Side-chain substitutions in a nanobody directed at a nuclear transport factor 2 family protein

The target, a nuclear transport factor 2 family protein from Hyphomicrobiales, possibly one domain of it, has the sequence: MALRDIWADYESAWAQTDPNKRSDALRRTLDGTFVYVDPNIRTEGHEQLSQYIGELQKNIPGMRVITRSFAEHHGSCLVNWTLEDGQDNAVAAGVTCGECGANGLLLKASVFYGSPAS

The starting nanobody has the sequence: QVQLVESGGGLVQAGGSLRLSCAASGSITYIISMGWYRQAPGKERELVAAIKNNGDTEYADSVKGRFTISRDNAKNTVYLQMNSLKPEDTAVYYCNFYALLLEGNKIKFEDYWGKGTPVTVSS

This is the structural model for those sequences.
Amino acid sequence: MALRDIWADYESAWAQTDPNKRSDALRRTLDGTFVYVDPNIRTEGHEQLSQYIGELQKNIPGMRVITRSFAEHHGSCLVNWTLEDGQDNAVAAGVTCGECGANGLLLKASVFYGSPAS
Amino acid sequence: QVQLVESGGGLVQAGGSLRLSCAASGSITYIISMGWYRQAPGKERELVAAIKNNGDTEYADSVKGRFTISRDNAKNTVYLQMNSLKPEDTAVYYCNFYALLLEGNKIKFEDYWGKGTPVTVSS
């Protein structure tokens, strides 16, 4: 499975409001040691991230992460994204650097808010 | 440097109506919810009504059916229509915006509060 496909599946968890289905999506895409980092929080594993996503969803009904551009090389990806609510209002934008392990599961996502310099 | 400006409070007879409004001055990246709280003398501040961007509303049990919250997204303004007012509704009413702010490279979730507008319902 290509890194883009694994990443897309991981991103779908950010829109999943059922905690069980969200956890399933995270378990099938993330290594057990997965680290998520943004300016506000650092999580380890599936369960801390699933809880964080759930808290964001309470504040942003219909939340979705939308990939705007995707580049990859040697198991790393650089993803430009927007975060939208269920009414297609822009909430935030950012860039994530993702790392994939030899087992085809994501090892790390490092998130920065804002657009890269253009 | 967001400021909330409330209006519409005052003195009204029981059974009467008032319409509160509250508008934000300054720039807010994303408003998560808008709402009204109230505080009567000697009591804790309590939620009266809240409305999210998607239109979802929440009301205190004591005001359901009498009060209606609404918003004007273009003006970042929240309204509270208060009908069938009772002396028990006497309080200072506070506007609240819960918002996401982008500050440097960080996102912050912040509550903004108005200064309050007094409502007195005479019997």

Residues are numbered sequentially along each chain, without an antibody numbering scheme. The target site includes helical Lys58 and Asn59, strand residues Val91, Ala92 and Tyr113, and loop residues Pro39, Asn40, Ile60, Pro61, Asp85 and Gln87. In the starting binder's CDR1, Tyr30 lies against target Asp85 and Val91, hydrogen bonding to the former, and Ile32 meets Asn59. In CDR3, Lys106 rests on target Pro39, Phe109 on Leu56 and Ile107 on Tyr113, while the backbone of Ile107 hydrogen bonds to Asn40.

All complexes described here are computer models, and every binding outcome is predicted from them, not measured. Each design is made from, and compared with, the best so far, called the incumbent.

With L101T+I107L, the modelled interaction gets stronger, and this design becomes the incumbent. Binder position 101 in CDR3 has no lasting target contact as either leucine or threonine. Leu107 keeps the backbone hydrogen bond to target Asn40 and the contact with Tyr113. Leucine branches further from the backbone than isoleucine and may fit the ring better, but the contacts reveal no cause for the gain.

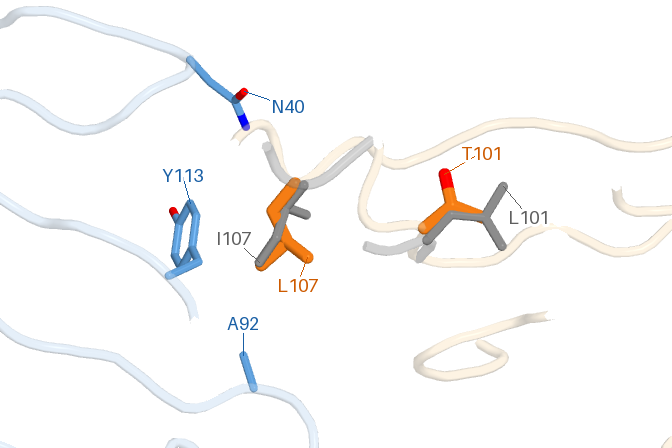
I107L+L101T near target Asn40, Ala92 and Tyr113, with old side chains in gray, new ones in orange and target residues in blue. Only one of the repeated predictions is pictured each time, with dashes for its possible hydrogen bonds; the description keeps to bonds found in a majority of the models.

Y30V+N54I is predicted to bind far worse, and the incumbent stands. Binder Tyr30 lies against target Ile60, Asp85 and Val91 and hydrogen bonds to Asp85, while Asn54 in CDR2 only grazes Pro61 and Gln87. The variant cannot be placed reliably, so its contacts are unknown. Valine has neither tyrosine's reach nor its hydroxyl, making position 30 the likelier cause.

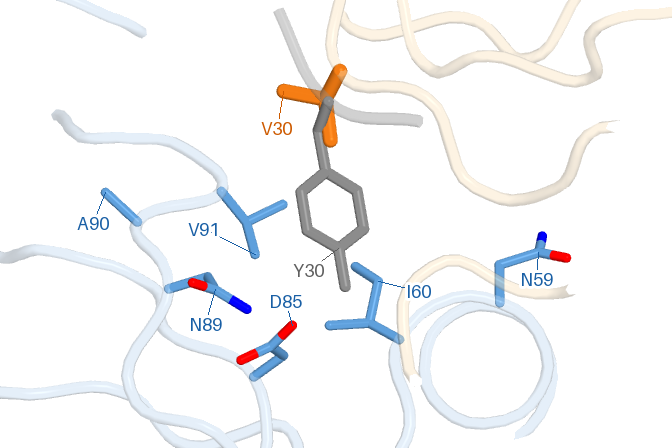
Y30V, laid onto the incumbent's pose, near target Ile60, Asp85 and Val91.

Y30W+N54D is predicted to weaken binding greatly and is discarded. No dependable pose emerges. Tryptophan remains aromatic but is wider, and its ring NH may not reach target Asp85 as tyrosine's hydroxyl can. Binder Asp54 also adds a negative charge, so the causes cannot be separated here.

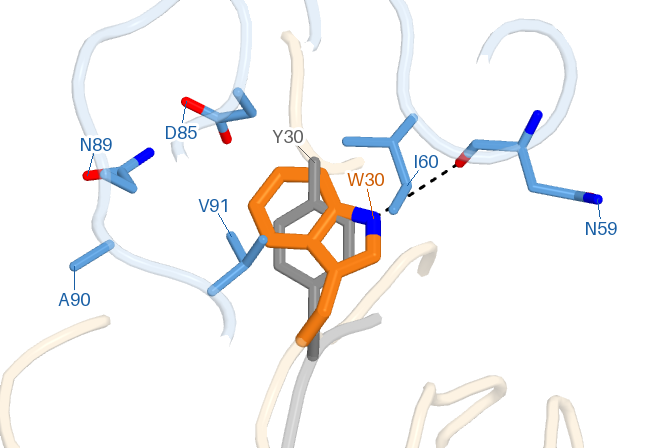
Y30W beside target Ile60, Asp85 and Val91.

The modelled interaction gets much weaker with Y98G+L107E, which is dropped. Binder Tyr98 in CDR3 only brushes target Asn59, whereas Leu107 lies on Tyr113. The variant's placement is uncertain. Glutamate plausibly puts a charge where a nonpolar group is preferred, and glycine may loosen the base of the loop.

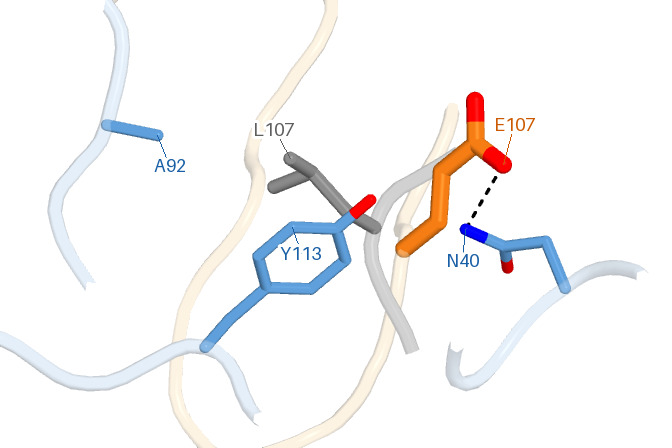
L107E with target Asn40, Ala92 and Tyr113.

Y30L+N105R is predicted to diminish binding sharply, leaving the incumbent in place. The model finds no trustworthy arrangement. Leucine could offer a nonpolar surface to target Ile60 and Val91, but its side chain cannot hydrogen bond to Asp85. In CDR3, a long, charged arginine replaces binder Asn105, which skims target Pro39 and Tyr113, and may add to the loss.

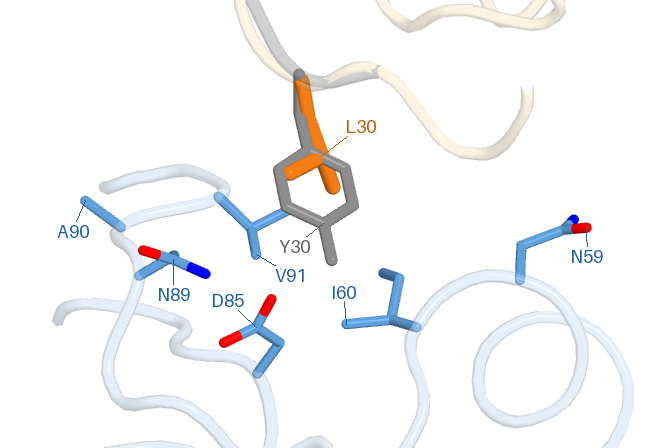
Y30L, superimposed on the incumbent's pose, near target Ile60, Asp85 and Val91.

For Y30Q+Y98F, predicted binding is far worse, and neither substitution is kept. The pose is again unresolved. Glutamine can donate a hydrogen bond but lacks a ring to cover target Ile60 and Val91. Since binder Phe98 removes only a hydroxyl from a marginal contact residue, suspicion falls mainly on position 30.

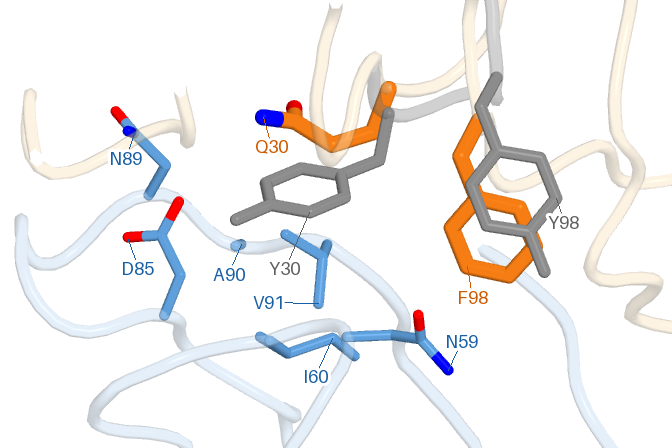
Y30Q+Y98F around target Asn59, Ile60, Asp85 and Val91.

I32M+Y98I is predicted to weaken binding and is set aside. Binder Met32 meets target Asn59 as isoleucine does, but Ile98 gives up tyrosine's faint contact with that residue. Binder Phe109 also loses its contact with target Leu56. The shorter side chain at 98 may support this edge of the interface less well, although methionine could contribute.

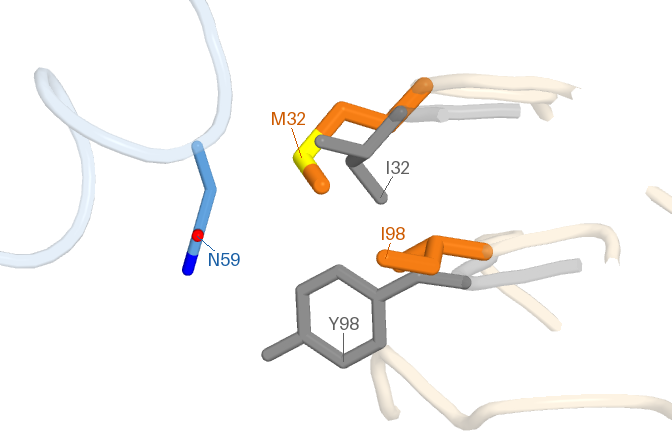
I32M+Y98I beside target Asn59.

L100S+F109W is predicted to bind worse, so the incumbent remains. In CDR3, binder Leu100 grazes target Val91, and Phe109 rests against Leu56 and Asn59. The variant has no well-defined pose. Tryptophan may be too large for the space by the helix, or serine may remove nonpolar support from the loop.

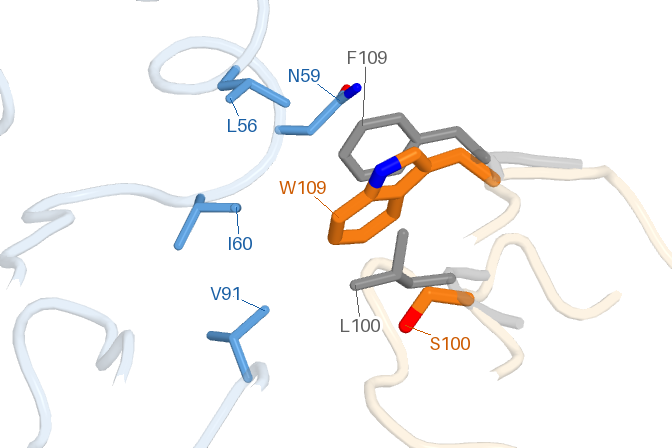
F109W+L100S with target Leu56, Asn59, Ile60 and Val91.

N105G+K108I is predicted to boost binding and becomes the incumbent. Binder Gly105 remains only lightly in touch with target Pro39 and Tyr113, and Ile108 loses the lysine's slight contact with Asn40. These contacts do not explain the improvement. Glycine may ease a turn in CDR3, or isoleucine may favor an extended backbone.

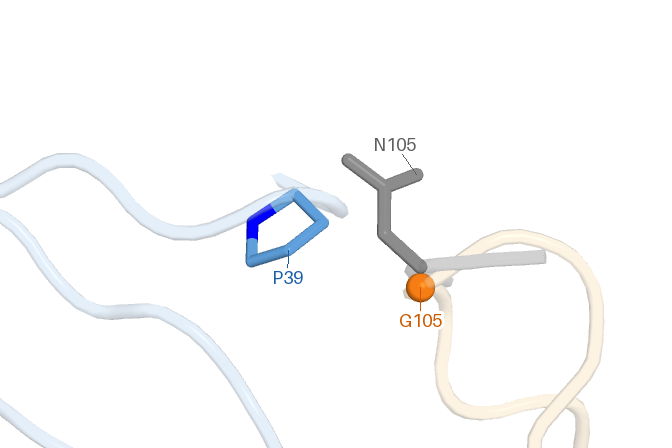
N105G next to target Pro39.

With L100F+L107V, the modelled interaction becomes far weaker, and the pair is rejected. The binder can no longer be positioned with confidence. Valine is shorter than binder Leu107 and may fall short of target Tyr113, while phenylalanine may crowd the space near Val91 that Leu100 only just reaches.

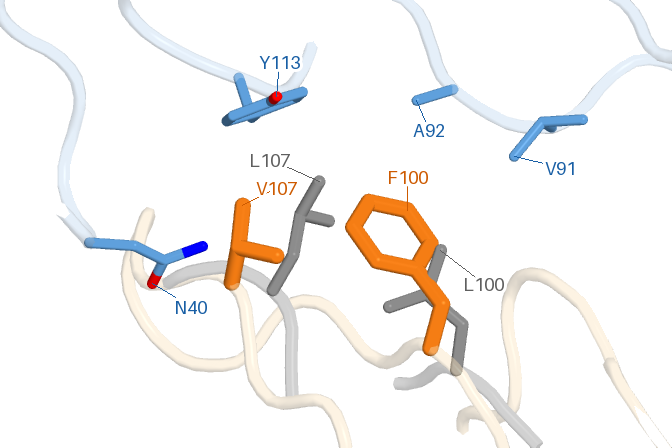
L107V+L100F near target Asn40, Val91, Ala92 and Tyr113.

N54L+K106S is predicted to diminish binding and is not retained. In this incumbent, binder Asn54 makes a backbone hydrogen bond to target Gln87. Leu54 exchanges it for contact with Pro61 and Gln87. Ser106 only brushes target Pro39 and Asn40, whereas lysine's long hydrocarbon stem can lie along the proline. The new contact at 54 apparently fails to offset these losses.

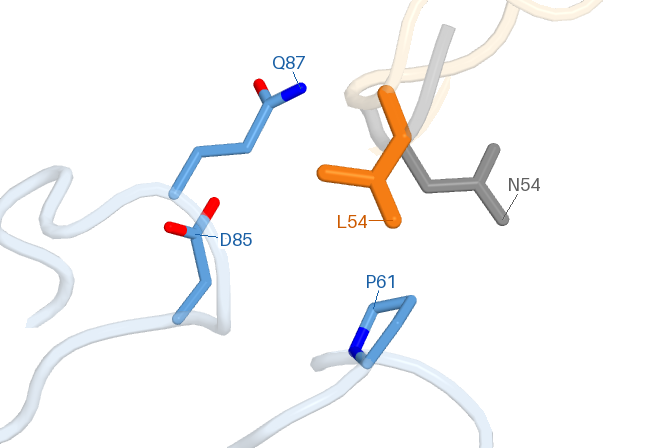
N54L with target Pro61, Asp85 and Gln87.

Y30W+N53T is predicted to bind much worse, and the incumbent holds. Binder Asn53 in CDR2 hydrogen bonds to the backbone of target Asn59 and lies against Pro61. The variant yields no credible pose. The shorter, branched threonine may miss that bond, but the heavy loss with tryptophan in another pairing points toward position 30.

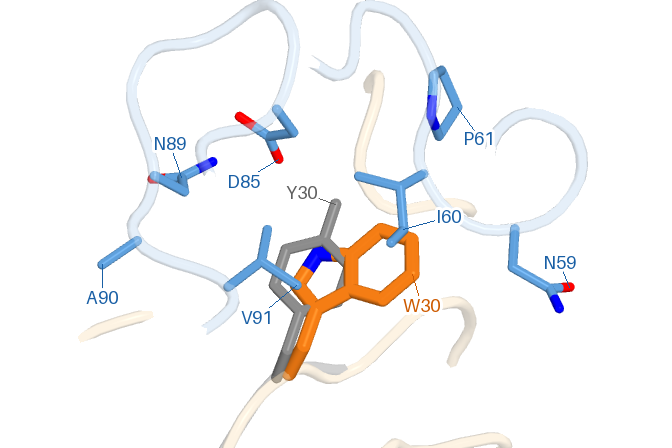
Y30W, overlaid on the incumbent's pose, near target Ile60, Asp85 and Val91.

Y30L+L100V is predicted to weaken binding severely and is also discarded. Its placement is unreliable. Both substitutions shrink binder side chains near target Val91, and leucine again removes the hydroxyl that bonds to Asp85. Binder Leu100 contributes little direct contact, so the missing tyrosine probably matters more.

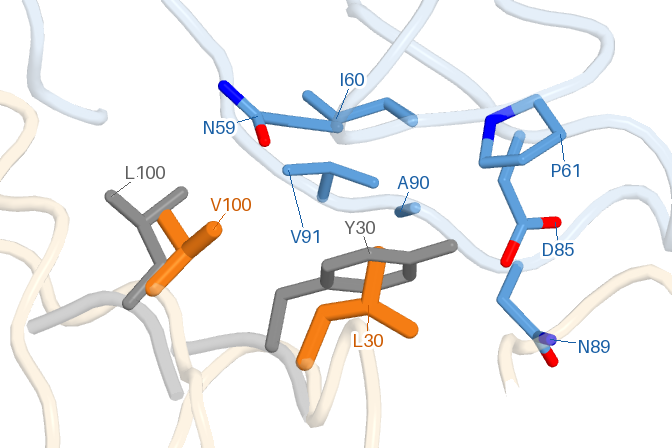
Y30L+L100V near target Ile60, Asp85 and Val91.

I32N+N54D is predicted to strengthen binding and takes over as incumbent. Where isoleucine simply rests against target Asn59, binder Asn32 hydrogen bonds to its backbone. Binder Asn53 releases that backbone and bonds to target Asp85 instead, while Asp54 loses the bond to Gln87 and only grazes it. Binder Tyr98 now settles against target Asn59, and Phe109 against Ile60. An amide at 32 plausibly satisfies the backbone at the helix end and frees Asn53, though neither substitution is tested alone. Asp54 is tolerated here, which further implicates tryptophan in the Y30W+N54D result.

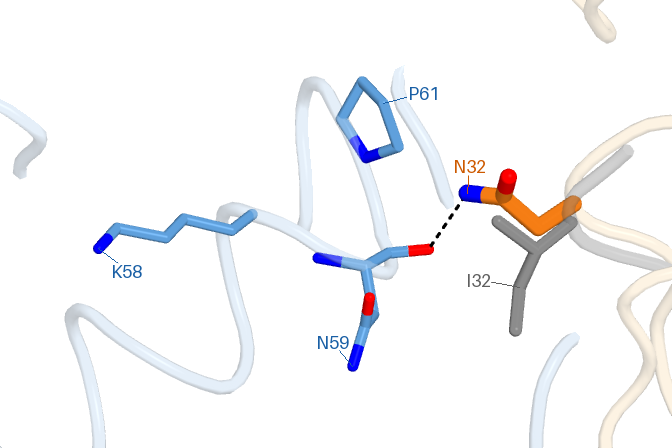
I32N beside target Lys58, Asn59 and Pro61.

The modelled interaction is far weaker for Y30H+L102F, which is not carried forward. No convincing pose is found. Histidine offers a ring and a hydrogen bond donor, but may be too short to reach target Asp85. Phenylalanine also adds bulk in CDR3, where binder Leu102 skims target Tyr113.

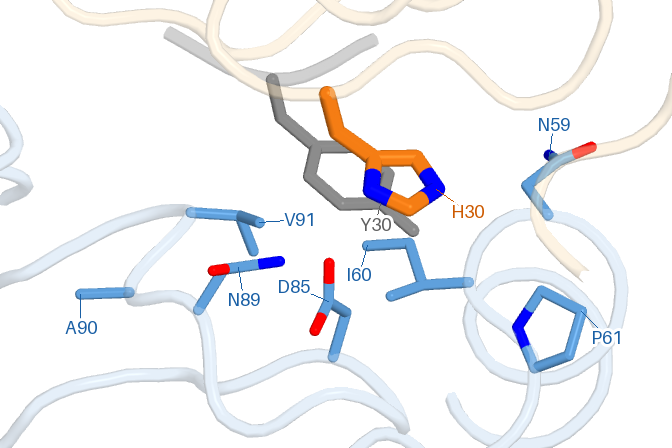
Y30H with target Ile60, Asp85 and Val91.

N53Y+L107I is predicted to diminish binding greatly, and the incumbent stays. The pose is indeterminate. A bulky tyrosine probably cannot reproduce the bond from binder Asn53 to target Asp85. Isoleucine at 107 supports contact with target Tyr113 in the starting design, so position 53 is the stronger suspect, though the reversion may also carry a cost.

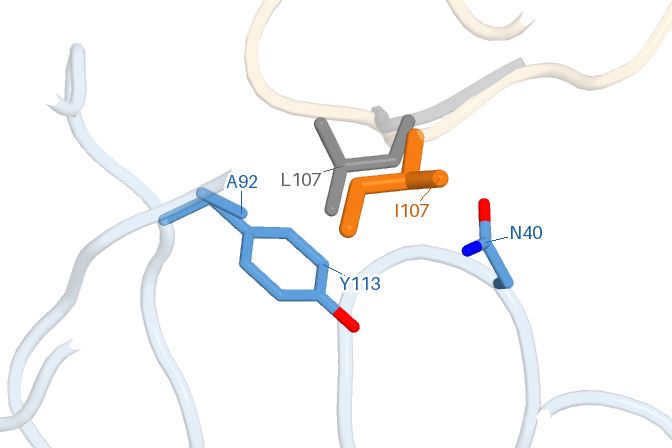
L107I near target Asn40, Ala92 and Tyr113.

With N32L+G105D, the modelled interaction gets weaker, and both substitutions are dropped. Binder Leu32 lies against target Asn59 and Pro61 but forfeits the hydrogen bond to the Asn59 backbone, and binder Tyr98 loses its hold on Asn59. Asp105 makes fuller contact with target Pro39 than glycine does. The result suggests that added surface does not replace the polar bond, although losing glycine's flexibility may also matter.

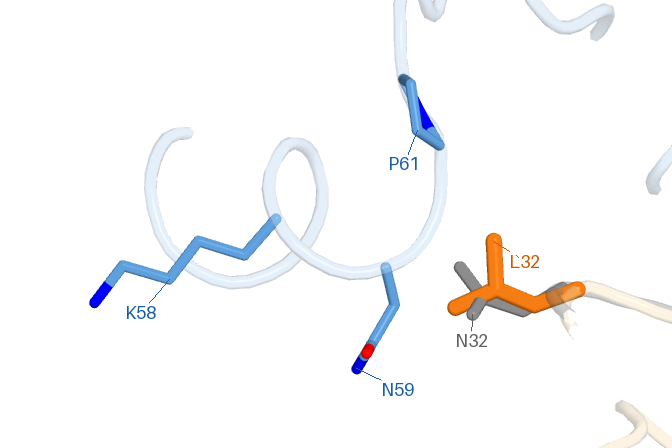
N32L with target Lys58, Asn59 and Pro61.

T29S+L102I is predicted to bind better and becomes the incumbent. In CDR1, binder Ser29 brushes target Ala90 and Val91 just as threonine does. Binder Ile102 lies firmly against target Tyr113, which leucine only skims. Better nonpolar coverage of that ring is a plausible explanation, although serine's share is unknown.

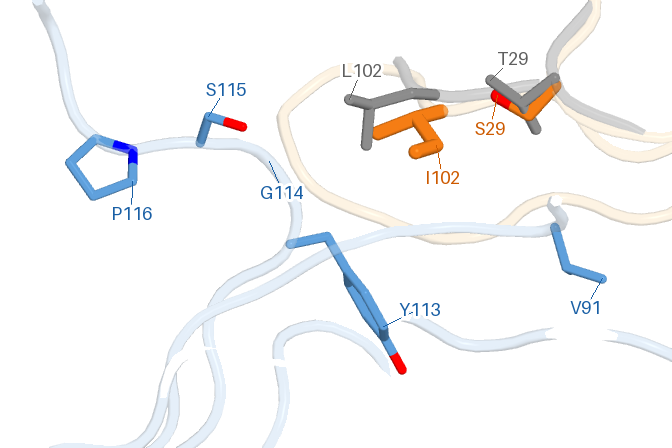
T29S+L102I near target Val91, Tyr113 and Pro116.

This design is the best overall and carries T29S+I32N+N54D+L101T+L102I+N105G+I107L+K108I. It is predicted to bind far better than the starting nanobody, though its modelled interface is only moderately certain. Its sequence is: QVQLVESGGGLVQAGGSLRLSCAASGSISYINSMGWYRQAPGKERELVAAIKNDGDTEYADSVKGRFTISRDNAKNTVYLQMNSLKPEDTAVYYCNFYALTIEGGKLIFEDYWGKGTPVTVSS

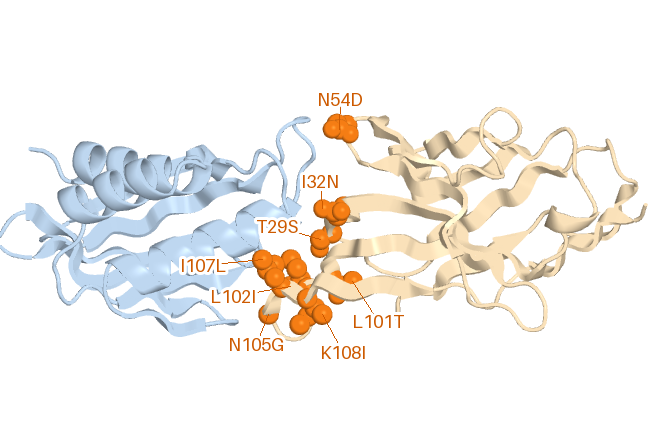
The final complex, with the target in pale blue, the binder in pale orange and side chains that differ from the start as orange spheres.

The predictions favor, above all, tyrosine at binder position 30, where a ring covers target Ile60 and Val91 and a hydroxyl can reach Asp85. Every design replacing it, whether with valine, leucine, glutamine, histidine or tryptophan, has much weaker predicted binding, though each carries a second substitution. Nearby, the models favor small amides, with binder Asn32 bonding to the backbone of target Asn59 and Asn53 to Asp85. Binder Asp54 lies against target Gln87 in the final model. Aromatic residues complete this side, with binder Tyr98 contacting and hydrogen bonding to target Asn59, and Phe109 resting on Asn59 and Ile60.

On the other side, the predictions favor medium-sized aliphatic residues against target Tyr113, namely binder Ile102 and Leu107, with the backbone of the latter bonded to target Asn40. They also favor the long Lys106 against target Pro39, and the best design keeps glycine at 105. With the caution that all substitutions come in pairs, the models argue against losing Tyr30, a nonpolar side chain at 32, a charged or shorter one at 107, small residues at 98 or 106, and added bulk at 53, 100 or 109.